Mutating a minibinder against a Campylobacter nucleotidyltransferase domain protein

The target is a nucleotidyltransferase domain protein from Campylobacter. Its binding site combines helices and neighboring loops, with nonpolar side chains lying among charged and polar ones.

The target sequence is: MPTKDEILNFLRELKPELESFGIYKVGLFGSYAKGRANIASDIDVAIESSKQTIARLGGGMRAFIYLDELRGRIANKFKISVDLCDTASMSDKKKLKLLEGAIYV

The starting binder, 94 residues long, is: SKALLKELGKVLKEADVEDLPNFKKLLRAVIRKLGENGKEIAKKWMRKNADEYNNAWLKNFKKKYGYTKDGFEDYQHLIYLATNKVFYGLDDDD

Here is the predicted structure of the unmutated complex.
Amino acid sequence: MPTKDEILNFLRELKPELESFGIYKVGLFGSYAKGRANIASDIDVAIESSKQTIARLGGGMRAFIYLDELRGRIANKFKISVDLCDTASMSDKKKLKLLEGAIYV
Amino acid sequence: SKALLKELGKVLKEADVEDLPNFKKLLRAVIRKLGENGKEIAKKWMRKNADEYNNAWLKNFKKKYGYTKDGFEDYQHLIYLATNKVFYGLDDDD
Repeated sequence: MPTKDEILNFLRELKPELESFGIYKVGLFGSYAKGRANIASDIDVAIESSKQTIARLGGGMRAFIYLDELRGRIANKFKISVDLCDTASMSDKKKLKLLEGAIYV
Repeated sequence: SKALLKELGKVLKEADVEDLPNFKKLLRAVIRKLGENGKEIAKKWMRKNADEYNNAWLKNFKKKYGYTKDGFEDYQHLIYLATNKVFYGLDDDD
């Protein structure tokens, strides 16, 4: 199983690319961030898109495809299922509850 | 099934930003009917047909709201977020 730090280092490597598409918040949450991961755990990654993300990636469907590809890159790096969550539609209350213990790079 | 993939395309093209819960419900239903690998099958088809869906969204947006660049970016962002929730987000029923 990858360590928390190994995952965070890979997210840091991805961050300049994500920033070029208007994604400035990239983080790890869930069991890996909390130190409670086991062999059945997914890697939970949070990003926050914007309408600049839509514009810079060439449309809503293109943005969806890019994030699916990004999810796949992380999953292939660690050979673990990845849940890539876009928090742009979440209320502040939901973010506080769901993203408790999140670590942003 | 080709019929389910055509229905997937219909659901995506007819996305209604004023009723995103229904859009998500319909999208989940088609994916479920596609079977055990439904999400991967759907994503492959969506990648192949991405321009068709973007074009339909532009046409629908212009017809209903009149075109502005900012408005269309917001419209697409809303549909993108709803779609992403179905495939990768939290399974809540907002």

All structures and outcomes here are computed predictions about the interface, with nothing measured. The binder's third helix lies against target Met61, Phe64 and Ile65, while its fourth reaches target Lys51, Ile54, Phe64 and Asp86. Every mutation is in the binder, and each variant is compared with the baseline, the best design so far.

What should Leu26 to Gln with Tyr53 to Ile do to binding? The pair is predicted to strengthen it and becomes the baseline. Position 26 makes no lasting target contact either way, and isoleucine rests against target Met61 as tyrosine did. The contacts do not explain the gain.

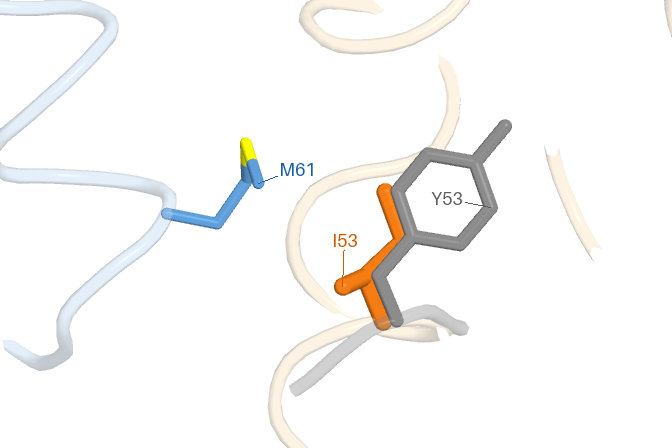
Tyr53 to Ile beside target Met61, with the old side chain gray, the new one orange and the target blue. Here and below, any dashes link polar atoms that lie close in one sampled model; a bond that most other predictions lack is treated as absent in the text.

Does His77 to Asn with Asp91 to Val improve, impair or maintain binding? Predicted binding is badly impaired. Histidine hydrogen-bonds to target Ser49 and touches target Ser50 and Ile54, whereas asparagine keeps only the last contact. Binder Asp70 also loses its salt bridge to target Lys51. Position 91 has no steady contact, making the histidine's loss the likelier cause.

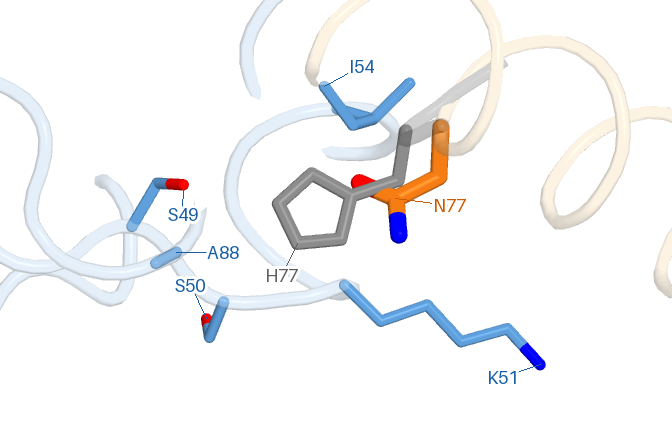
His77 to Asn near target Ser49, Ser50 and Ile54.

Would Tyr80 to Phe with Leu90 to Phe raise or lower affinity? Neither, by prediction, so the baseline stays. Binder Phe80 gives up the hydrogen bond to target Asp86 but retains its nonpolar neighbors, while binder Phe90 adds contacts with target Cys85, Met90 and Lys94. The hydroxyl may be dispensable, or the changes may offset each other.

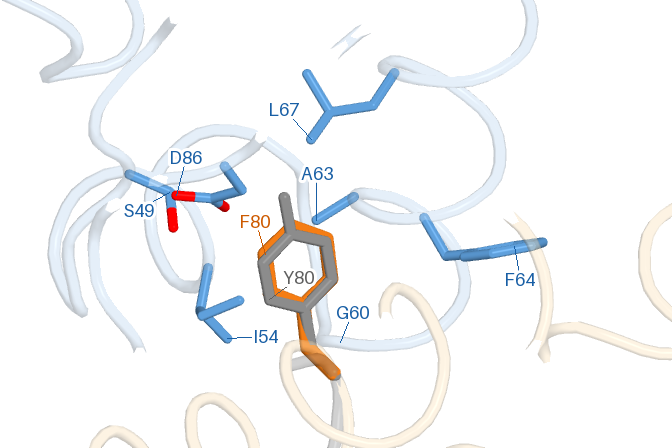
Tyr80 to Phe among target Ile54, Phe64, Leu67 and Asp86.

Does Leu90 to Ser enhance binding? No, modelled binding is about the same, and leucine stays. Serine drops the contact with target Leu98, suggesting that this loop contact contributes little.

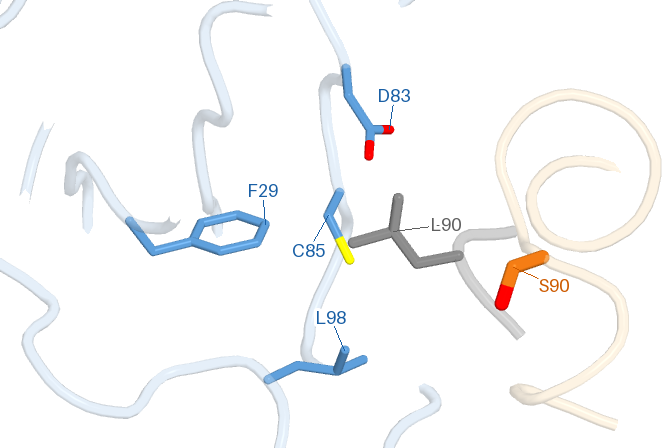
Leu90 to Ser near target Cys85 and Leu98.

Which should bind more tightly, the baseline or Trp57 to Phe with His77 to Ser? The baseline, by a wide computed margin. The smaller ring at 57 keeps target Met61 but loses target Gly60. Binder Ser77 lacks the hydrogen bond to target Ser49 and only grazes the surface, and binder Asp70 again loses its salt bridge. Either mutation could be costly.

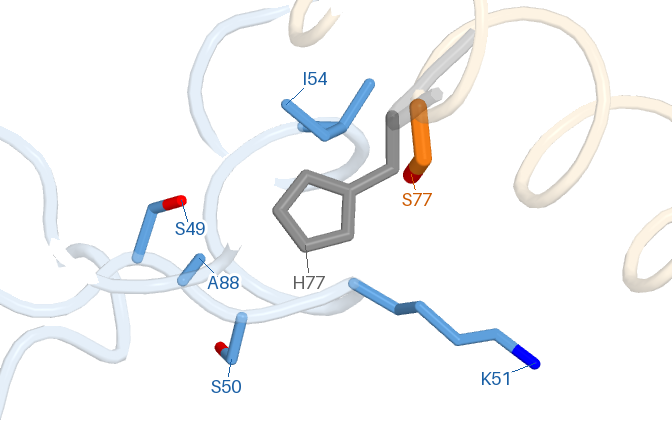
His77 to Ser near target Ser49, Lys51 and Ile54.

What would Leu90 to Pro do to binding? Probably nothing, the prediction says, and it is set aside. Proline still touches target Leu98. New hydrogen bonds, from binder Asn84 to the backbone of target Asp86 and from binder Gly89 to target Asp83, bring no evident benefit.

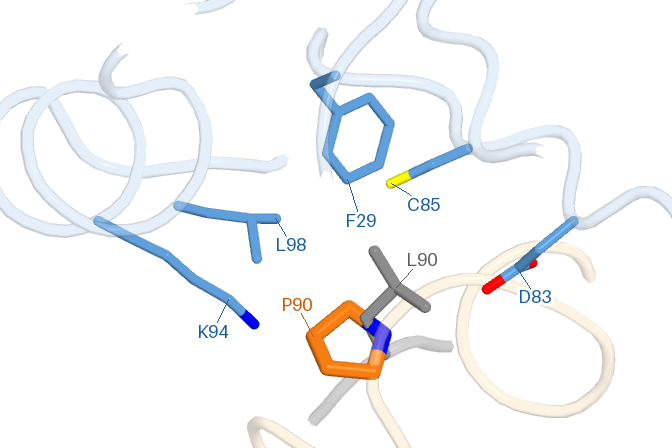
Leu90 to Pro near target Asp83, Cys85 and Leu98.

Does Ile53 to Pro with Leu81 to Tyr help or hurt? It hurts predicted binding greatly. Proline keeps the contact with target Met61, but lacks a backbone amide hydrogen and may disturb its helix. Binder Leu81 fits against target Asp86, Ala88 and Ser89, while the bulkier tyrosine touches only the last. The two effects cannot be separated here.

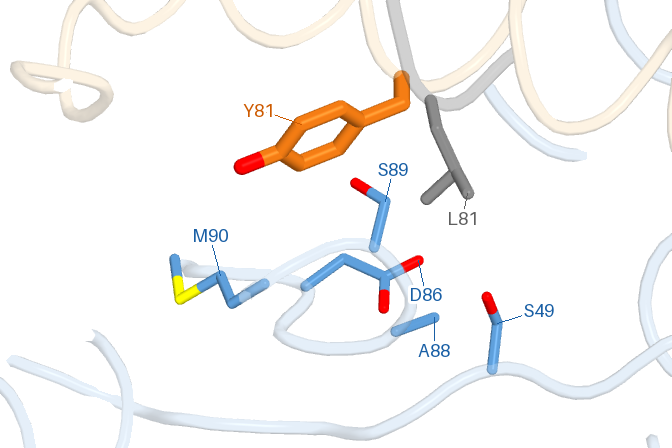
Leu81 to Tyr beside target Asp86, Ala88 and Ser89.

Would Leu81 to Val alone raise or lower affinity? It is expected to lower it. Valine keeps target Ser89 but loses target Asp86 and Ala88. Being nonpolar is apparently insufficient, and leucine's longer reach and greater comfort in a helix may both matter.

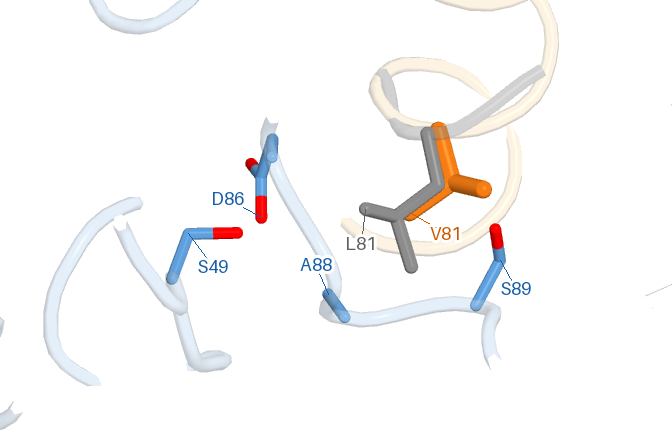
Leu81 to Val beside target Asp86, Ala88 and Ser89.

Does Phe87 to Ile with Leu90 to Tyr enhance binding? No, computed binding holds level, and neither is kept. Isoleucine preserves the contact with target Phe64. Tyrosine trades target Leu98 for target Cys85, Met90 and a hydrogen bond to the Asp86 backbone, another loop rearrangement without a net gain.

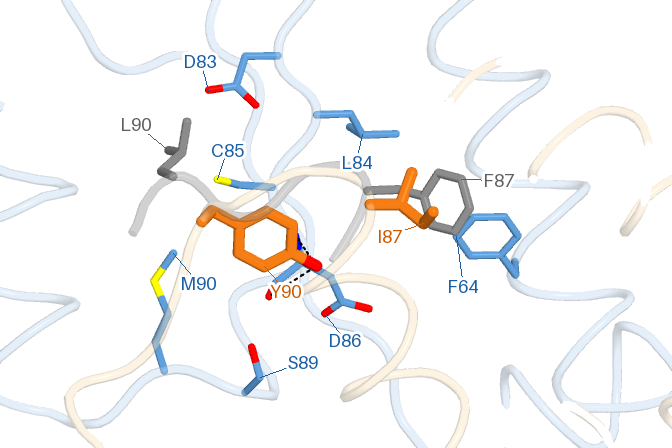
Phe87 to Ile and Leu90 to Tyr with target Phe64, Cys85, Asp86 and Met90.

Which is the tighter binder, Trp57 to Ser with Leu81 to Tyr, or the baseline? The baseline is predicted to be far tighter. Serine loses tryptophan's packing against target Gly60 and Met61, and tyrosine again misses target Asp86. Binder Gln76 and Asp70 also lose a hydrogen bond and a salt bridge, respectively, suggesting a wider disturbance.

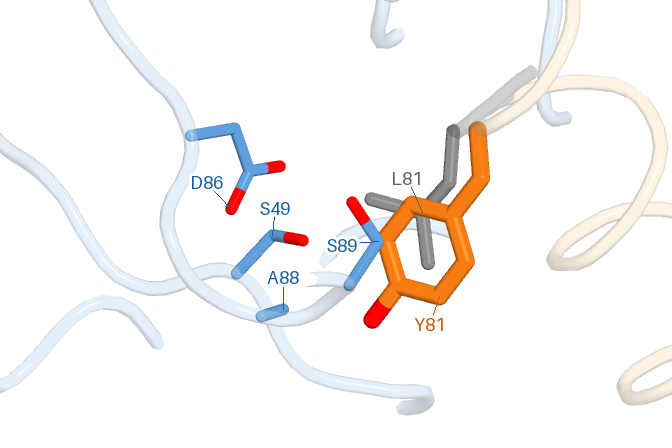
Leu81 to Tyr near target Ser49, Asp86, Ala88 and Ser89.

What should Tyr80 to Trp with Lys85 to Ser do? The pair sharply weakens modelled binding. Tryptophan keeps the nonpolar contacts but loses target Asp86, while serine removes a positive charge near target Lys94. Since the Phe80 variant tolerated losing the same hydrogen bond, tryptophan's bulk is a suspect, though serine, a poor helix former, may contribute.

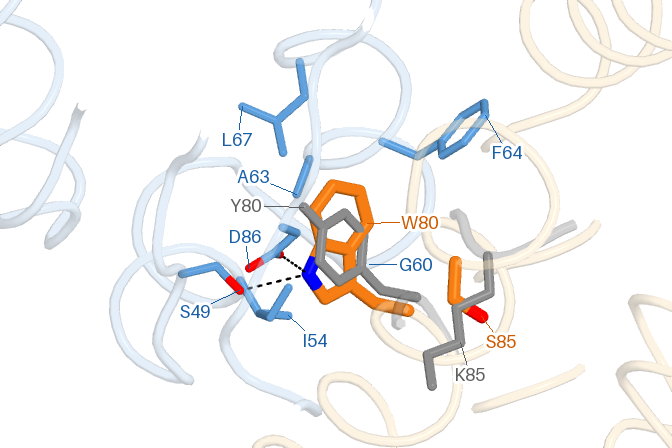
Tyr80 to Trp and Lys85 to Ser with target Ile54, Phe64 and Asp86.

Does Glu73 to Leu with Leu90 to Pro improve, impair or maintain binding? Predicted binding improves, and both join the baseline. Leucine keeps glutamate's contacts with target Lys51 and Ala55 and adds target Ile54. Proline alone made no difference, so the gain probably comes from leucine covering this nonpolar patch.

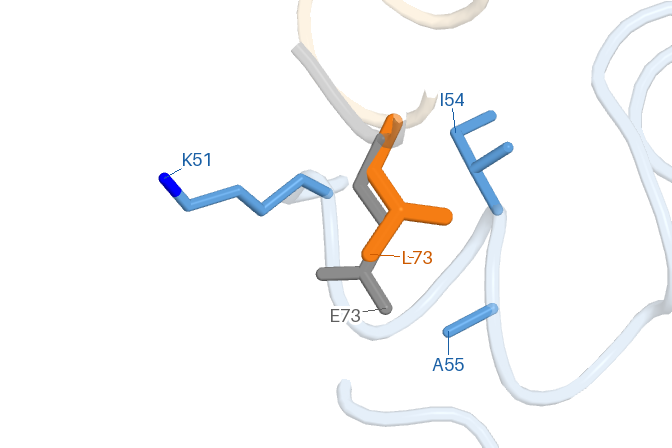
Glu73 to Leu against target Lys51, Ile54 and Ala55.

Would Lys43 to Arg raise or lower affinity? Neither is expected, so lysine stays. Both form a salt bridge to target Asp68 and sit near the like charge of target Arg71. Arginine loses contact with target Phe64 at no apparent net cost.

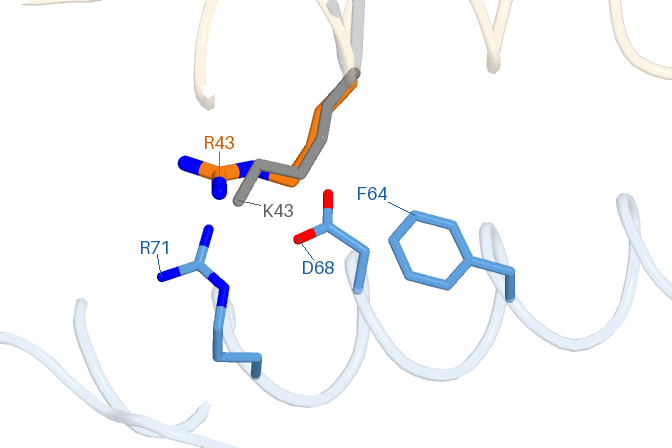
Lys43 to Arg near target Phe64, Asp68 and Arg71.

Does Asp51 to Pro with Lys85 to Ser enhance binding? No, it reduces computed binding. Proline touches target Arg62 but cannot replace aspartate's salt bridge to it, and may strain the helix. Serine loses a glancing contact with target Ser89, and its share of the cost is unknown.

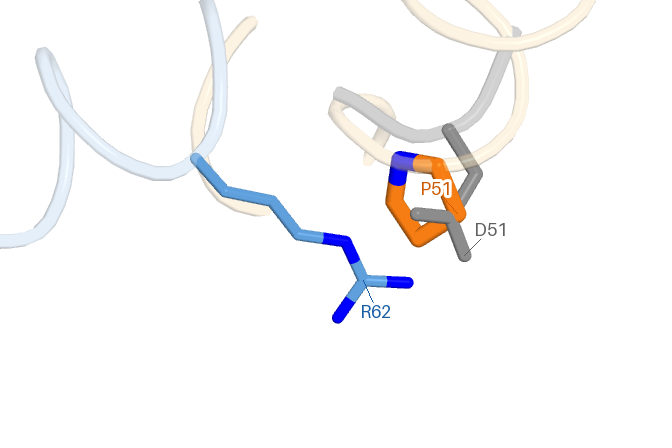
Asp51 to Pro beside target Arg62.

Which should bind more tightly, the baseline or Asn84 to Trp? The prediction favors the variant, which becomes the baseline. Asparagine hydrogen-bonds to the backbone of target Asp86. Tryptophan bonds instead to the backbone of target Leu84 and lies against target Phe64, Leu67, Asp68 and Leu84. Its broad ring probably helps by burying surface while still offering a hydrogen bond donor.

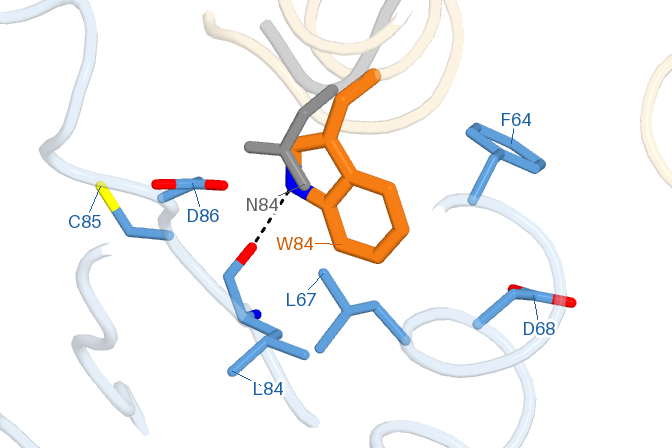
Asn84 to Trp among target Phe64, Leu67, Asp68 and Leu84.

What would Ile53 to Phe with Trp84 to Lys do to binding? They are predicted to weaken it. Phenylalanine still meets target Met61. Lysine keeps the backbone hydrogen bond and target Phe64, but exchanges the ring's other packing for target Asp86. Losing that ring is the likelier cause, though it is not isolated.

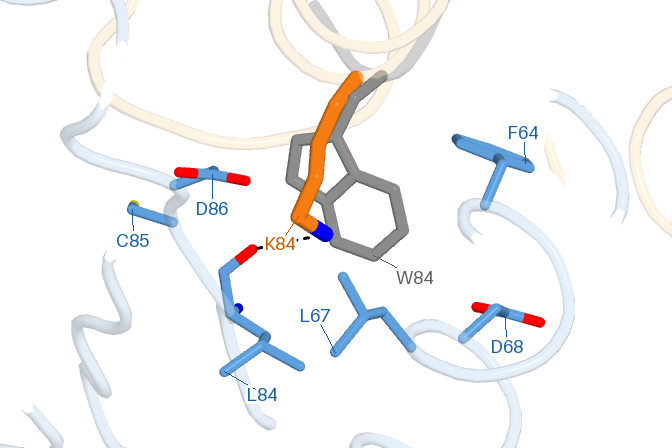
Trp84 to Lys among target Phe64, Leu67, Leu84 and Asp86.

Does His77 to Tyr with Leu81 to Thr improve or impair binding? It impairs modelled binding. Tyrosine hydrogen-bonds to target Ser49 and adds contact with target Lys51, but threonine, like valine, loses target Asp86 and Ala88. That loss could explain the result, leaving tyrosine's own effect unsettled.

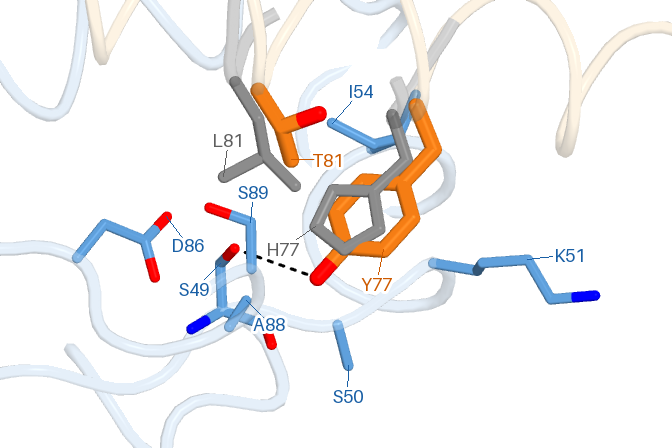
His77 to Tyr and Leu81 to Thr near target Ser49, Lys51, Asp86 and Ala88.

The best design overall carries Leu26 to Gln, Tyr53 to Ile, Glu73 to Leu, Asn84 to Trp and Leu90 to Pro, and is predicted to bind far better than the start.

Its sequence is: SKALLKELGKVLKEADVEDLPNFKKQLRAVIRKLGENGKEIAKKWMRKNADEINNAWLKNFKKKYGYTKDGFLDYQHLIYLATWKVFYGPDDDD

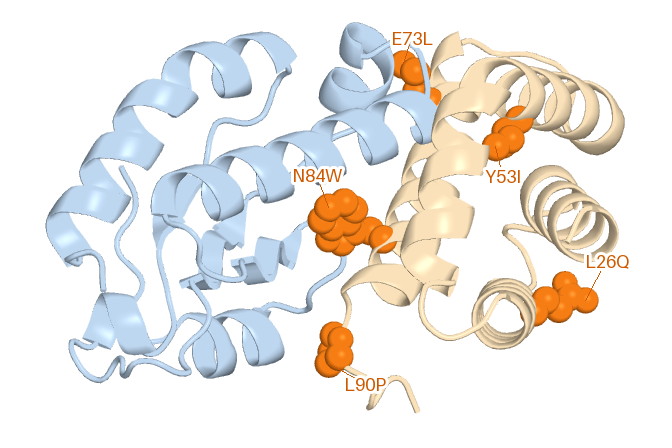
The final complex, with the target pale blue, the binder pale orange and side chains that differ from the start as orange spheres.

The predictions favor a binder that covers target Ile54, Met61, Phe64 and Leu67 with well-fitted side chains. On the binder's fourth helix, that means leucine at 73, histidine at 77 reaching target Ser49, tyrosine or perhaps phenylalanine at 80, leucine at 81, and tryptophan at 84 for both packing and hydrogen bonding. On its third helix, the favored design places Ile53 and Trp57 against target Met61. Salt bridges surround this core, joining binder Lys43, Arg47 and Asp51 to target Asp68, Glu69 and Arg62, and binder Asp70 and Asp74 to target Lys51.

Binder position 90 appears tolerant of many side chains, and 43 accepts either lysine or arginine. The predictions disfavor a short, branched residue at 81. On evidence from paired mutations only, they also argue against shrinking 57, 77 or 84, enlarging 80 or 81, placing serine at 85, and putting proline in the third helix.